**Scientist:** A lone tryptophan sits in the binding site of our target, the bacterial flagellar assembly factor FliW. We start with a 63-residue minibinder.

The target sequence: MVIATKHFGEIELEEDKILTFDHGIFGFEDCKRYTILYDGEDENSSVISWLQSLDEVSLALPIIQPSHVIDQYNPVIEDELLVSLGDIKEENIVVFLTLTVPSDLTKMTTNLKAPFIINTANKKGCQVVVEDPMFVVKYPVYEKFQNRAKKEDGEC

The starting binder: MTRKERVREMLRDFIAEYGSEQGELLLREFEKTTDEQARLIMEMFILLMIQYGVTPPGFRVLN

Folding the sequences together gives this model.
């Protein structure tokens, strides 16, 4: 299929690249079909990806994997919250967090409290709220990105 | 032309077109960083382009 996205132009994708969120995501419960876009020159080192709605072309959320900003992201999630994912095997689960990007980019945050959980075996996804008070909604990430870049540069 | 050189030219053009103070800040940091660290600045520039309604090039569907 071909979709004219607001931010990334025209995107062509096959059906097996469609992620289905049976309950949508928070604030956009009617938008259930998504795909993930990334900077094509740097697939393995790109930090920020985009969750692009296929139902609303102007809806695209910046997302990251937790390992870019926090060493151990292991929230306890009750099985009843994951029913829409079908049969779950740990090796098939991928977790993403949204970014909130204000006009001052140095103040960007990620939401540790409301992860996206994706079952890659059946392309089902959901968004859940984790109850542990350790996980906050506005976790600062700009310094984490800078520290990661310095570590990859190989200097002390 | 390297990716860093292409991004530097795009960032200068962006600043000239939109007068962005954050774009100028990114350019100053970009001139100070190593090639490896410049990757973070490129990611930040993509975010800034989106905020200004500018289409970043080269995005593809993830496997």
């Amino acid at each position: 299929m071909v979709i004219a996205t607001k931010h990334f132009g025209e995107i062509e994708l096959e059906e097996d690249k469609i992620l289905t969120f049976d309950h949508g995501i928070f604030g956009f419960e009617d938008c259930k079909r998504y795909t993930i876009l990334y900077d094509g020159e740097d697939e393995n080192s790109s930090v920020i990806s985009w969750l692009q709605s296929l139902d609303e072309v102007s809806l695209a959320l910046p997302i990251i994997q937790p390992s870019h900003v926090i060493d151990q992201y292991n929230p306890v999630i009750e099985d009843e919250l994951l029913v829409s994912l079908g049969d779950i095997k740990e090796e098939n689960i991928v977790v993403f967090l949204t970014l909130t990007v204000p006009s001052d980019l140095t103040k960007m945050t990620t939401n540790l409290k409301a992860p996206f959980i994706i079952n890659t075996a059946n392309k089902k996804g959901c968004q859940v709220v984790v109850e542990d008070p350790m996980f906050v909604v506005k976790y600062p990430v700009y310094e984490k990105f800078q520290n990661r870049a310095k570590k990859e540069d190989g200097e002390c | 032309m390297t990716r860093k050189e292409r991004v530097r030219e795009m960032l200068r053009d962006f600043i000239a077109e939109y007068g962005s103070e954050q774009g100028e800040l990114l350019l100053r940091e970009f001139e100070k960083t190593t090639d490896e660290q410049a990757r973070l600045i490129m990611e930040m520039f993509i975010l800034l382009m989106i905020q200004y309604g500018v289409t970043p090039p080269g995005f593809r569907v993830l496997n």

How does the binder meet that tryptophan?

**Colleague:** Binder L47 and I50, on helix 3, and F59, in the tail, gather around it at target W50. Nearby lies the target's acidic loop, with D39, E41 and D42. All these structures and binding outcomes are computed predictions, so experiments might show something different.

**Scientist:** True or false: R39Q with M42K, both on helix 3, would cost the binder some binding.

**Colleague:** False; predicted binding improves, and this candidate becomes the incumbent, the design we build on. Binder R39 hydrogen-bonds to target S45 and pairs with target E152, whereas Q39 rests against target D42 and S45. Binder M42 has no steady partner, but K42 forms salt bridges with the acidic loop. This candidate alone can't separate their contributions.

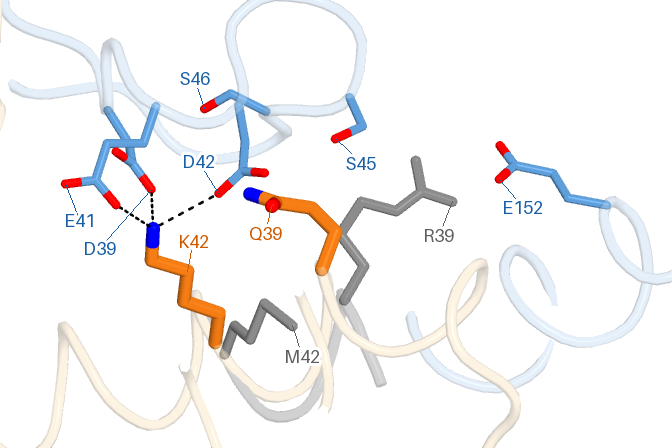
R39Q and M42K near target D39, E41, D42, S45 and E152, with old side chains gray, new ones orange and target residues blue. Here and below, any dashes link polar atoms that lie close in one sampled model; the description keeps to bonds found in a majority of the models.

**Scientist:** Say whether Q51F, on helix 3, raises binding.

**Colleague:** It doesn't; predicted binding falls, so Q51 stays. The glutamine hydrogen-bonds to the backbone of target P102. Phenylalanine's ring can't make that bond and finds no steady contact, which may explain the loss. Binder Q22 also loses its bond to the backbone of target L105.

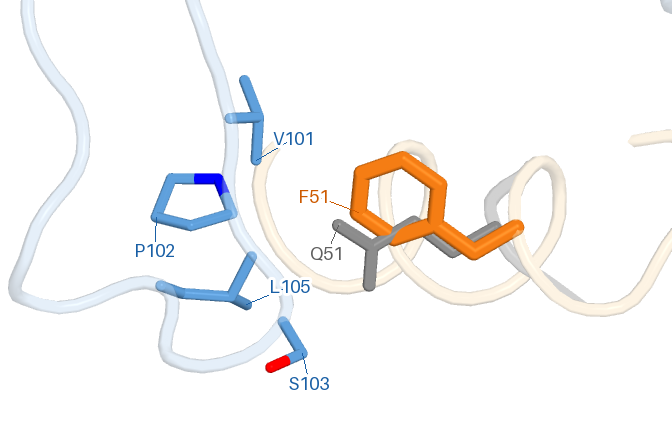
Q51F beside target V101, P102, S103 and L105.

**Scientist:** Quick sanity check on T34Y, M44T and T55S together: gain, loss, or wash?

**Colleague:** A large predicted loss, so none is kept. In the incumbent, M44 on helix 3 nestles against target M108, Y142 and F145, while the binder's loop residues T34 and T55 graze target D153 and lean on target F8, respectively. A small, polar threonine may suit M44's oily patch poorly, but this candidate can't be placed reliably, so the cause is unresolved.

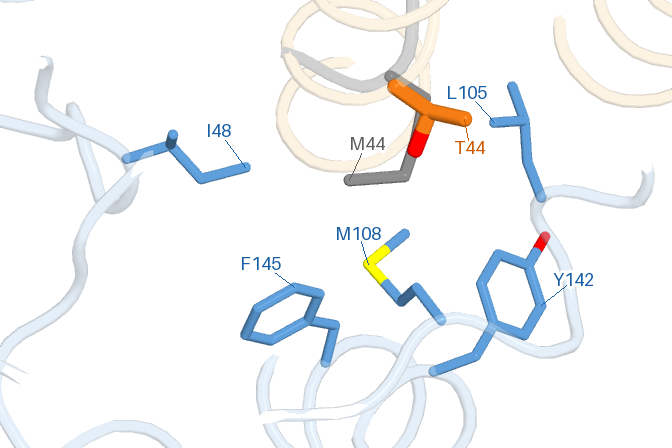
M44T with target M108, Y142 and F145.

**Scientist:** True or false: V61P, in the tail, would cost some binding.

**Colleague:** False; predicted binding is retained, and the incumbent stands. Valine touches target L13 and K17. Proline keeps both and adds target I11 and L37, while binder R60 gains a salt bridge to target E43. The extra contacts bring no clear benefit.

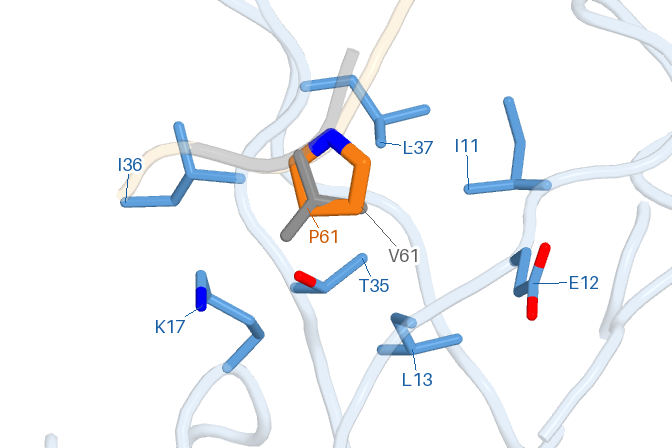
V61P among target I11, L13, K17 and L37.

**Scientist:** Say whether L26E with V61L raises binding.

**Colleague:** It doesn't; modelled binding drops sharply, and both edits are discarded. Binder L26, on helix 2, only brushes target L105, and binder V61 lies against target L13 and K17. Charging a hydrophobic position could disturb the binder's fold, but with no trustworthy complex, neither edit can be singled out.

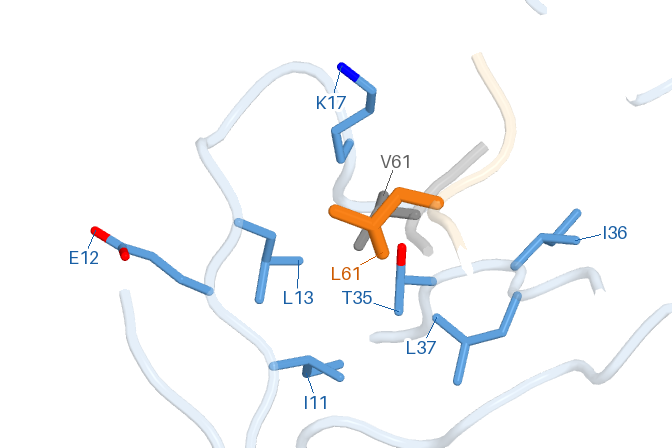
V61L near target L13, K17 and L37.

**Scientist:** Quick check on K42M, which restores the starting residue: gain, loss, or wash?

**Colleague:** A predicted wash, so K42 stays. The salt bridges from this position to the acidic loop vanish, and methionine merely grazes target D39. Binder R3 and Q39 pick up polar contacts with that aspartate. This suggests the lysine is dispensable and R39Q accounts for more of the earlier gain.

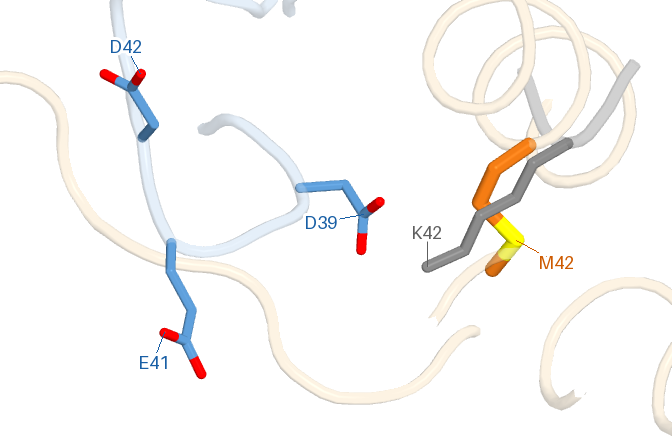
K42M facing target D39, E41 and D42.

**Scientist:** True or false: L47A, on helix 3, would cost some binding.

**Colleague:** True, binding is predicted to weaken, and L47 stays. Leucine reaches target I48, W50, V101 and M108; alanine only skims target W50 and V101. Its methyl group probably leaves this hydrophobic hollow underfilled. Binder Q51 also loses its bond to target P102.

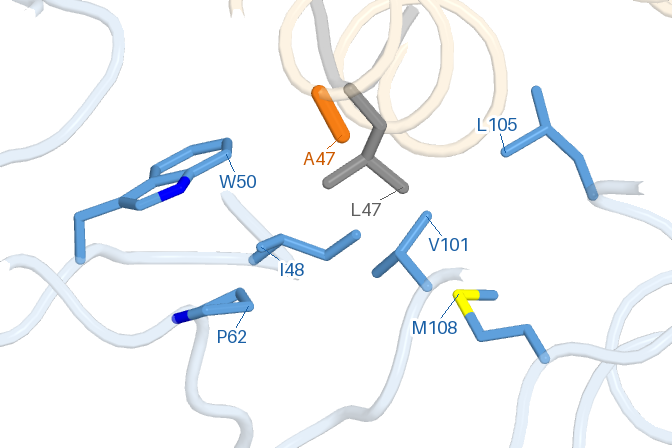
L47A among target I48, W50, V101 and M108.

**Scientist:** Say whether F59M, in the tail, raises binding.

**Colleague:** It does, by a large predicted margin, giving a new incumbent. Both side chains contact target F8, L37, Y38, D39 and W50, so their partners don't explain it. Perhaps flexible methionine fits more comfortably than a rigid ring. Elsewhere, binder L26 settles against target L105, and binder Q39 gains hydrogen bonds to target D39.

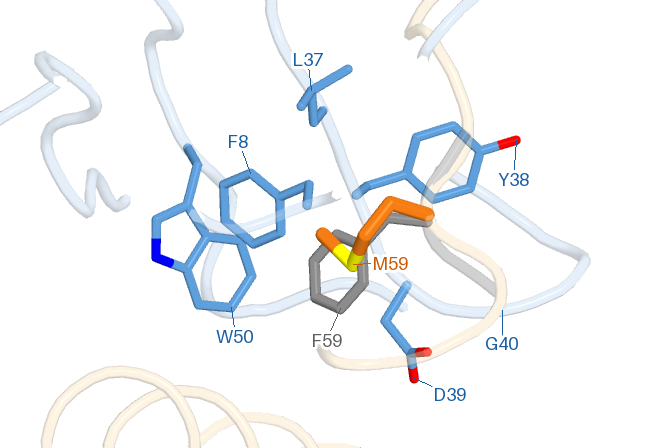
F59M with target F8, L37, Y38, D39 and W50.

**Scientist:** Quick sanity check on I50V, on helix 3: gain, loss, or wash?

**Colleague:** A wash in the predictions, leaving the incumbent unchanged. Valine is a carbon shorter but still reaches target H7, F8 and W50, although binder M59 loses touch with that tryptophan. Either branched hydrophobic side chain seems adequate against these rings.

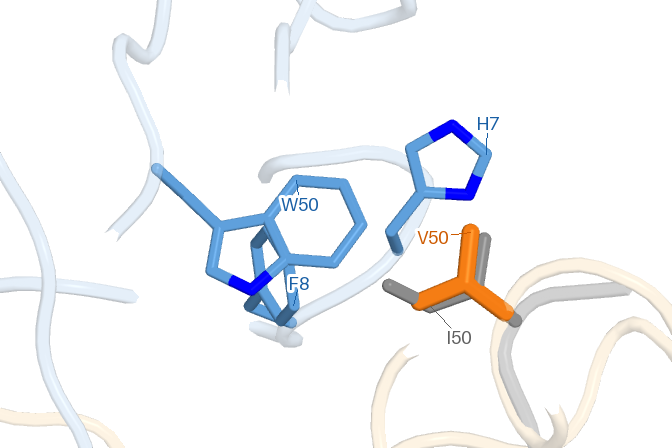
I50V against target H7, F8 and W50.

**Scientist:** True or false: L40Y, also on helix 3, would cost some binding.

**Colleague:** True, and the predicted loss is large, so L40 stays. Leucine spans target V47, I48 and F145. Tyrosine leaves the first two and lies along the target helix at F145, Q146 and A149, while binder Q22 and L26 stop packing against target L105. The ring may be too bulky for leucine's place.

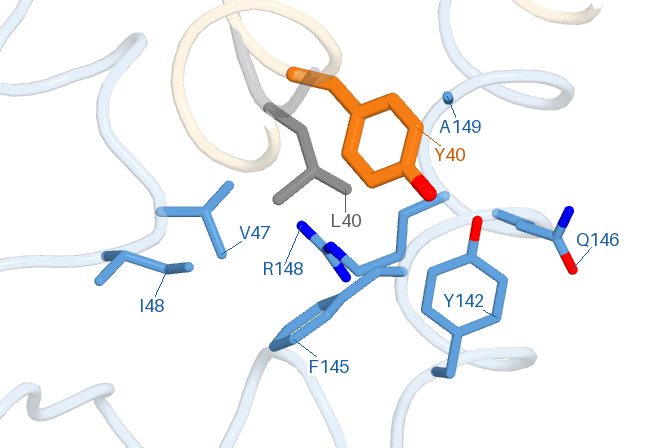
L40Y near target V47, I48, F145, Q146 and A149.

**Scientist:** Say whether T33S, in the loop between helices 2 and 3, raises binding.

**Colleague:** It does in the predictions, and S33 joins the incumbent. Neither residue steadily touches the target, and binder R60 actually loses a salt bridge to target E41. The contacts don't explain this gain.

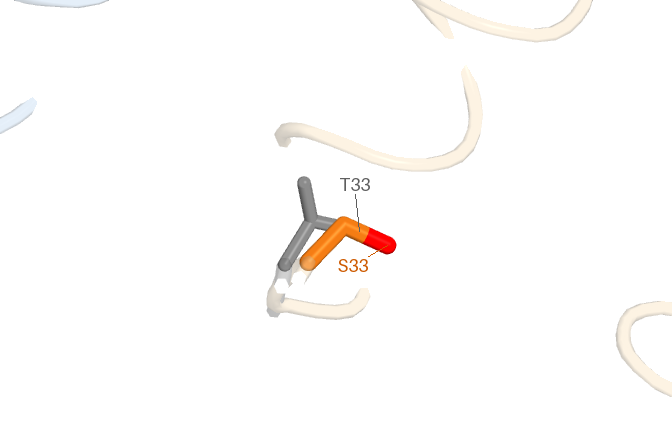
T33S, with no target residue close enough to be drawn.

**Scientist:** L25F, on helix 2, with Q51Y: gain, loss, or wash?

**Colleague:** A computed wash, so neither carries forward. Binder F25 rests against target T106 and Y142, which leucine only brushes. Binder Y51 gives up glutamine's bonds to the backbone of target V101 and P102 and finds no steady partner. Given the Q51F result, a gain at position 25 might offset a loss at 51, but neither edit appears alone.

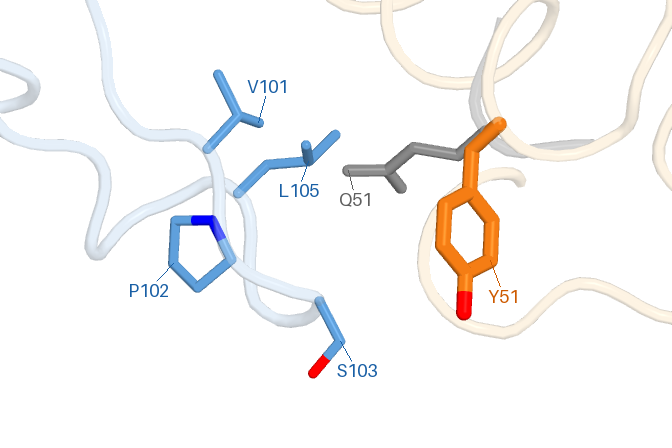
Q51Y beside target V101, P102, S103 and L105.

**Scientist:** True or false: E29N, E43F and R60H together would cost some binding.

**Colleague:** True, predicted binding falls steeply, and the incumbent stands. Binder E43, on helix 3, hydrogen-bonds to target S46 and the backbone of target V47 and I48. Phenylalanine trades those bonds for hydrophobic contacts, including target W50, P62 and L99. On helix 2, binder position 29 goes from grazing target Y142 and Q146 to grazing target L105, while H60 in the binder's tail keeps arginine's contacts with target Y38 and G40. The lost hydrogen bonds are a plausible cause, though E43F isn't isolated.

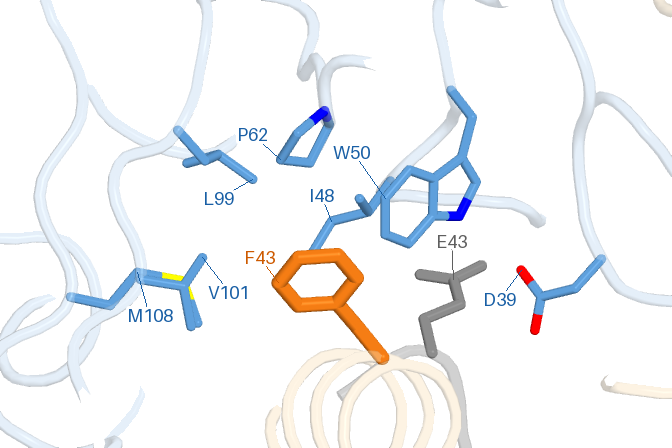
E43F among target I48, W50, P62, L99, V101 and M108.

**Scientist:** Say whether M44L with I46D, both on helix 3, raises binding.

**Colleague:** It doesn't; predicted binding is flat, and neither is kept. Binder L44 retains methionine's contact with target M108 but loses target Y142. Binder I46 lies against target D39 and W50, whereas its replacement puts a negative charge beside that aspartate. Both changes look unfavorable, so the contacts don't account for the tolerance.

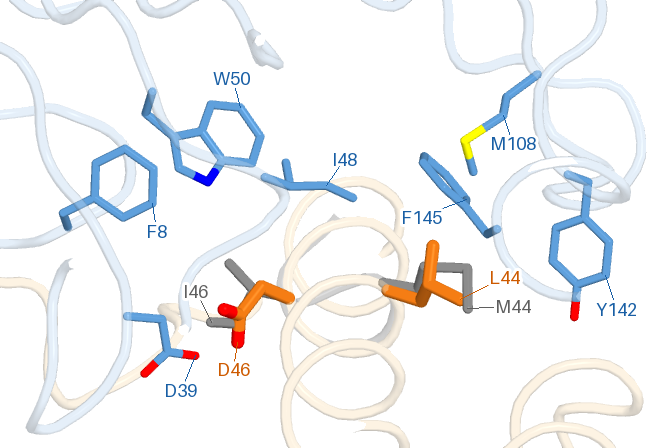
M44L and I46D near target D39, W50, M108 and Y142.

**Scientist:** Quick check on L62I, in the tail: gain, loss, or wash?

**Colleague:** A predicted wash, and L62 stays. Both isomers touch target I36, Y38 and E43, and both form a backbone-to-backbone hydrogen bond with target I36. That bond needs no side-chain atoms, which may help explain why the branching matters little.

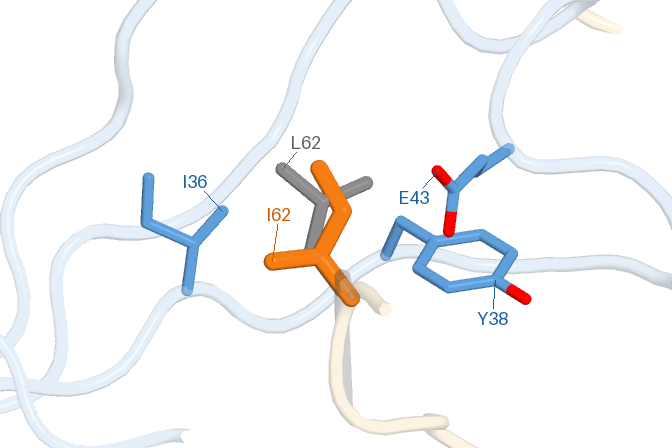
L62I beside target I36, Y38 and E43.

**Scientist:** True or false: E43Q in the binder would cost some binding.

**Colleague:** False; modelled binding holds, and the incumbent keeps its glutamate. Glutamine preserves the bonds to the backbone of target V47 and I48, and swaps a bond with target S46 for one with target D42. Accepting hydrogen bonds therefore seems more important here than carrying a charge.

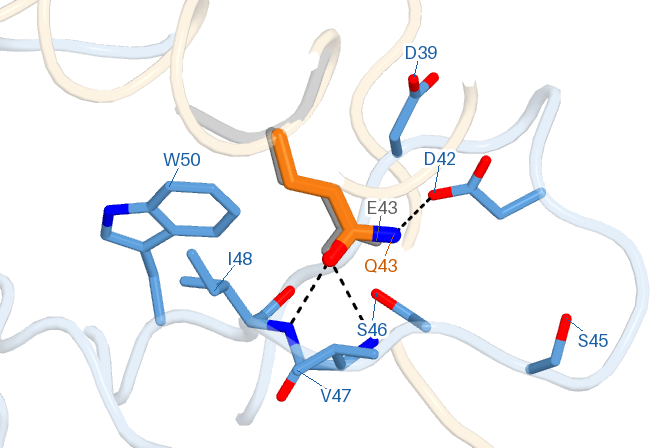
E43Q with target D42, S46, V47 and I48.

**Scientist:** Say whether I50V with N63K, at the tail's tip, raises binding.

**Colleague:** It doesn't; predicted binding is level, so the incumbent is unchanged. Binder V50 again keeps its contacts with target H7, F8 and W50. Binder K63 loses asparagine's contact with target K17, perhaps because like charges avoid each other, but its backbone still bonds to target E43.

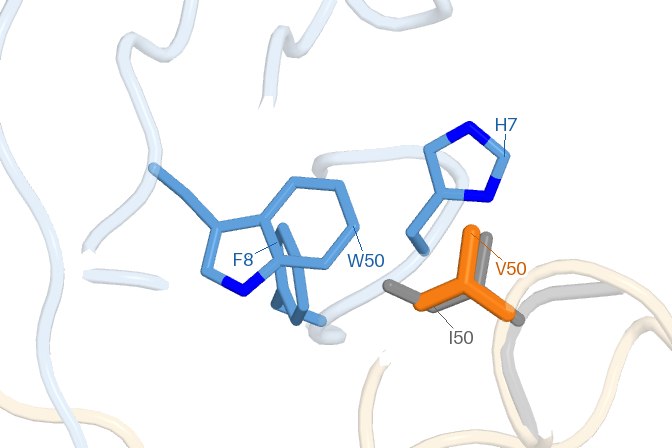
I50V beside target H7, F8 and W50.

**Scientist:** Quick sanity check on E29M and F30V, on helix 2, plus I50V: gain, loss, or wash?

**Colleague:** A predicted gain, and all three enter the incumbent. Where binder E29 only skims target Y142 and Q146, methionine lies against both and reaches target A149. Binder position 30 has no steady target contact either way, and binder V50 keeps isoleucine's partners. Binder K32 and T34 also engage target K151, though binder M44 leaves target Y142. Since I50V is neutral alone, better packing by M29 is a reasonable guess, but F30V could contribute by reshaping the binder.

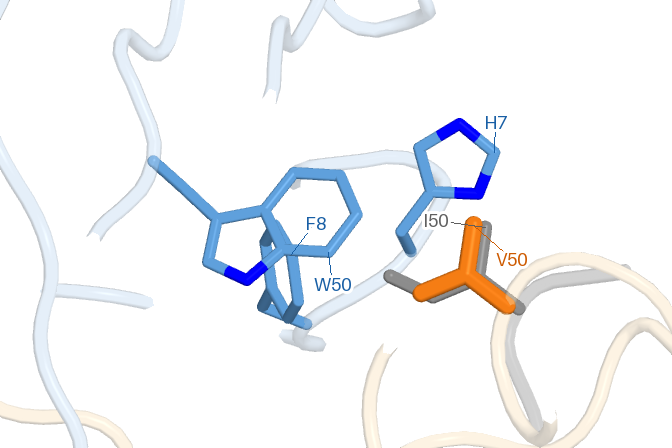
I50V with target H7, F8 and W50.

**Scientist:** Which candidate ranks highest overall?

**Colleague:** That one, carrying E29M, F30V, T33S, R39Q, M42K, I50V and F59M. Its predicted binding is far better than the start's, and its interface is modelled with confidence.

Its sequence: MTRKERVREMLRDFIAEYGSEQGELLLRMVEKSTDEQAQLIKEMFILLMVQYGVTPPGMRVLN

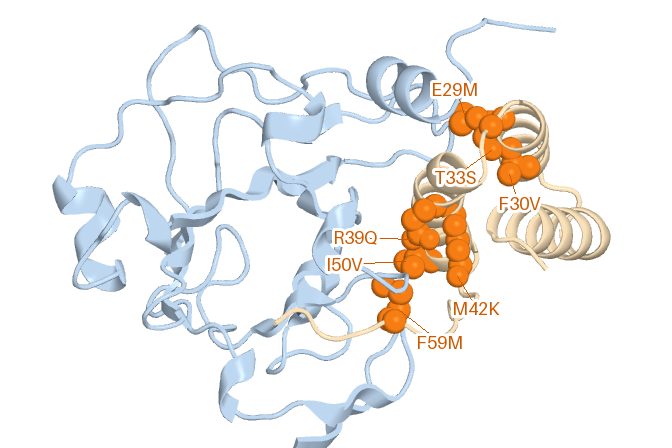
The whole final complex, with the target pale blue, the binder pale orange and side chains that differ from the start as orange spheres.

**Scientist:** So what does FliW want from a binder?

**Colleague:** The predictions favor medium-sized aliphatic side chains along helix 3: binder L40 against target V47, I48 and F145, binder L47 in the hollow by target W50, and valine or isoleucine at binder position 50. They also favor hydrogen bonds to the target's backbone, from glutamate or glutamine at binder position 43 and glutamine at 51.

In the tail, they strongly prefer methionine to phenylalanine at position 59, while positions 60 and 62 pair their backbones with target Y38 and I36. Binder S33 is favored for unclear reasons, and Q39 and M29 on less direct evidence. Salt bridges from binder position 42 appear optional.

They argue against tyrosine at binder position 40, alanine at 47 and phenylalanine at 51. Candidates containing L26E, M44T or E43F also fare badly, though each has other edits. Overall, the predictions seem to reward side chains that fit and preserve backbone hydrogen bonds more than ones that simply add contacts.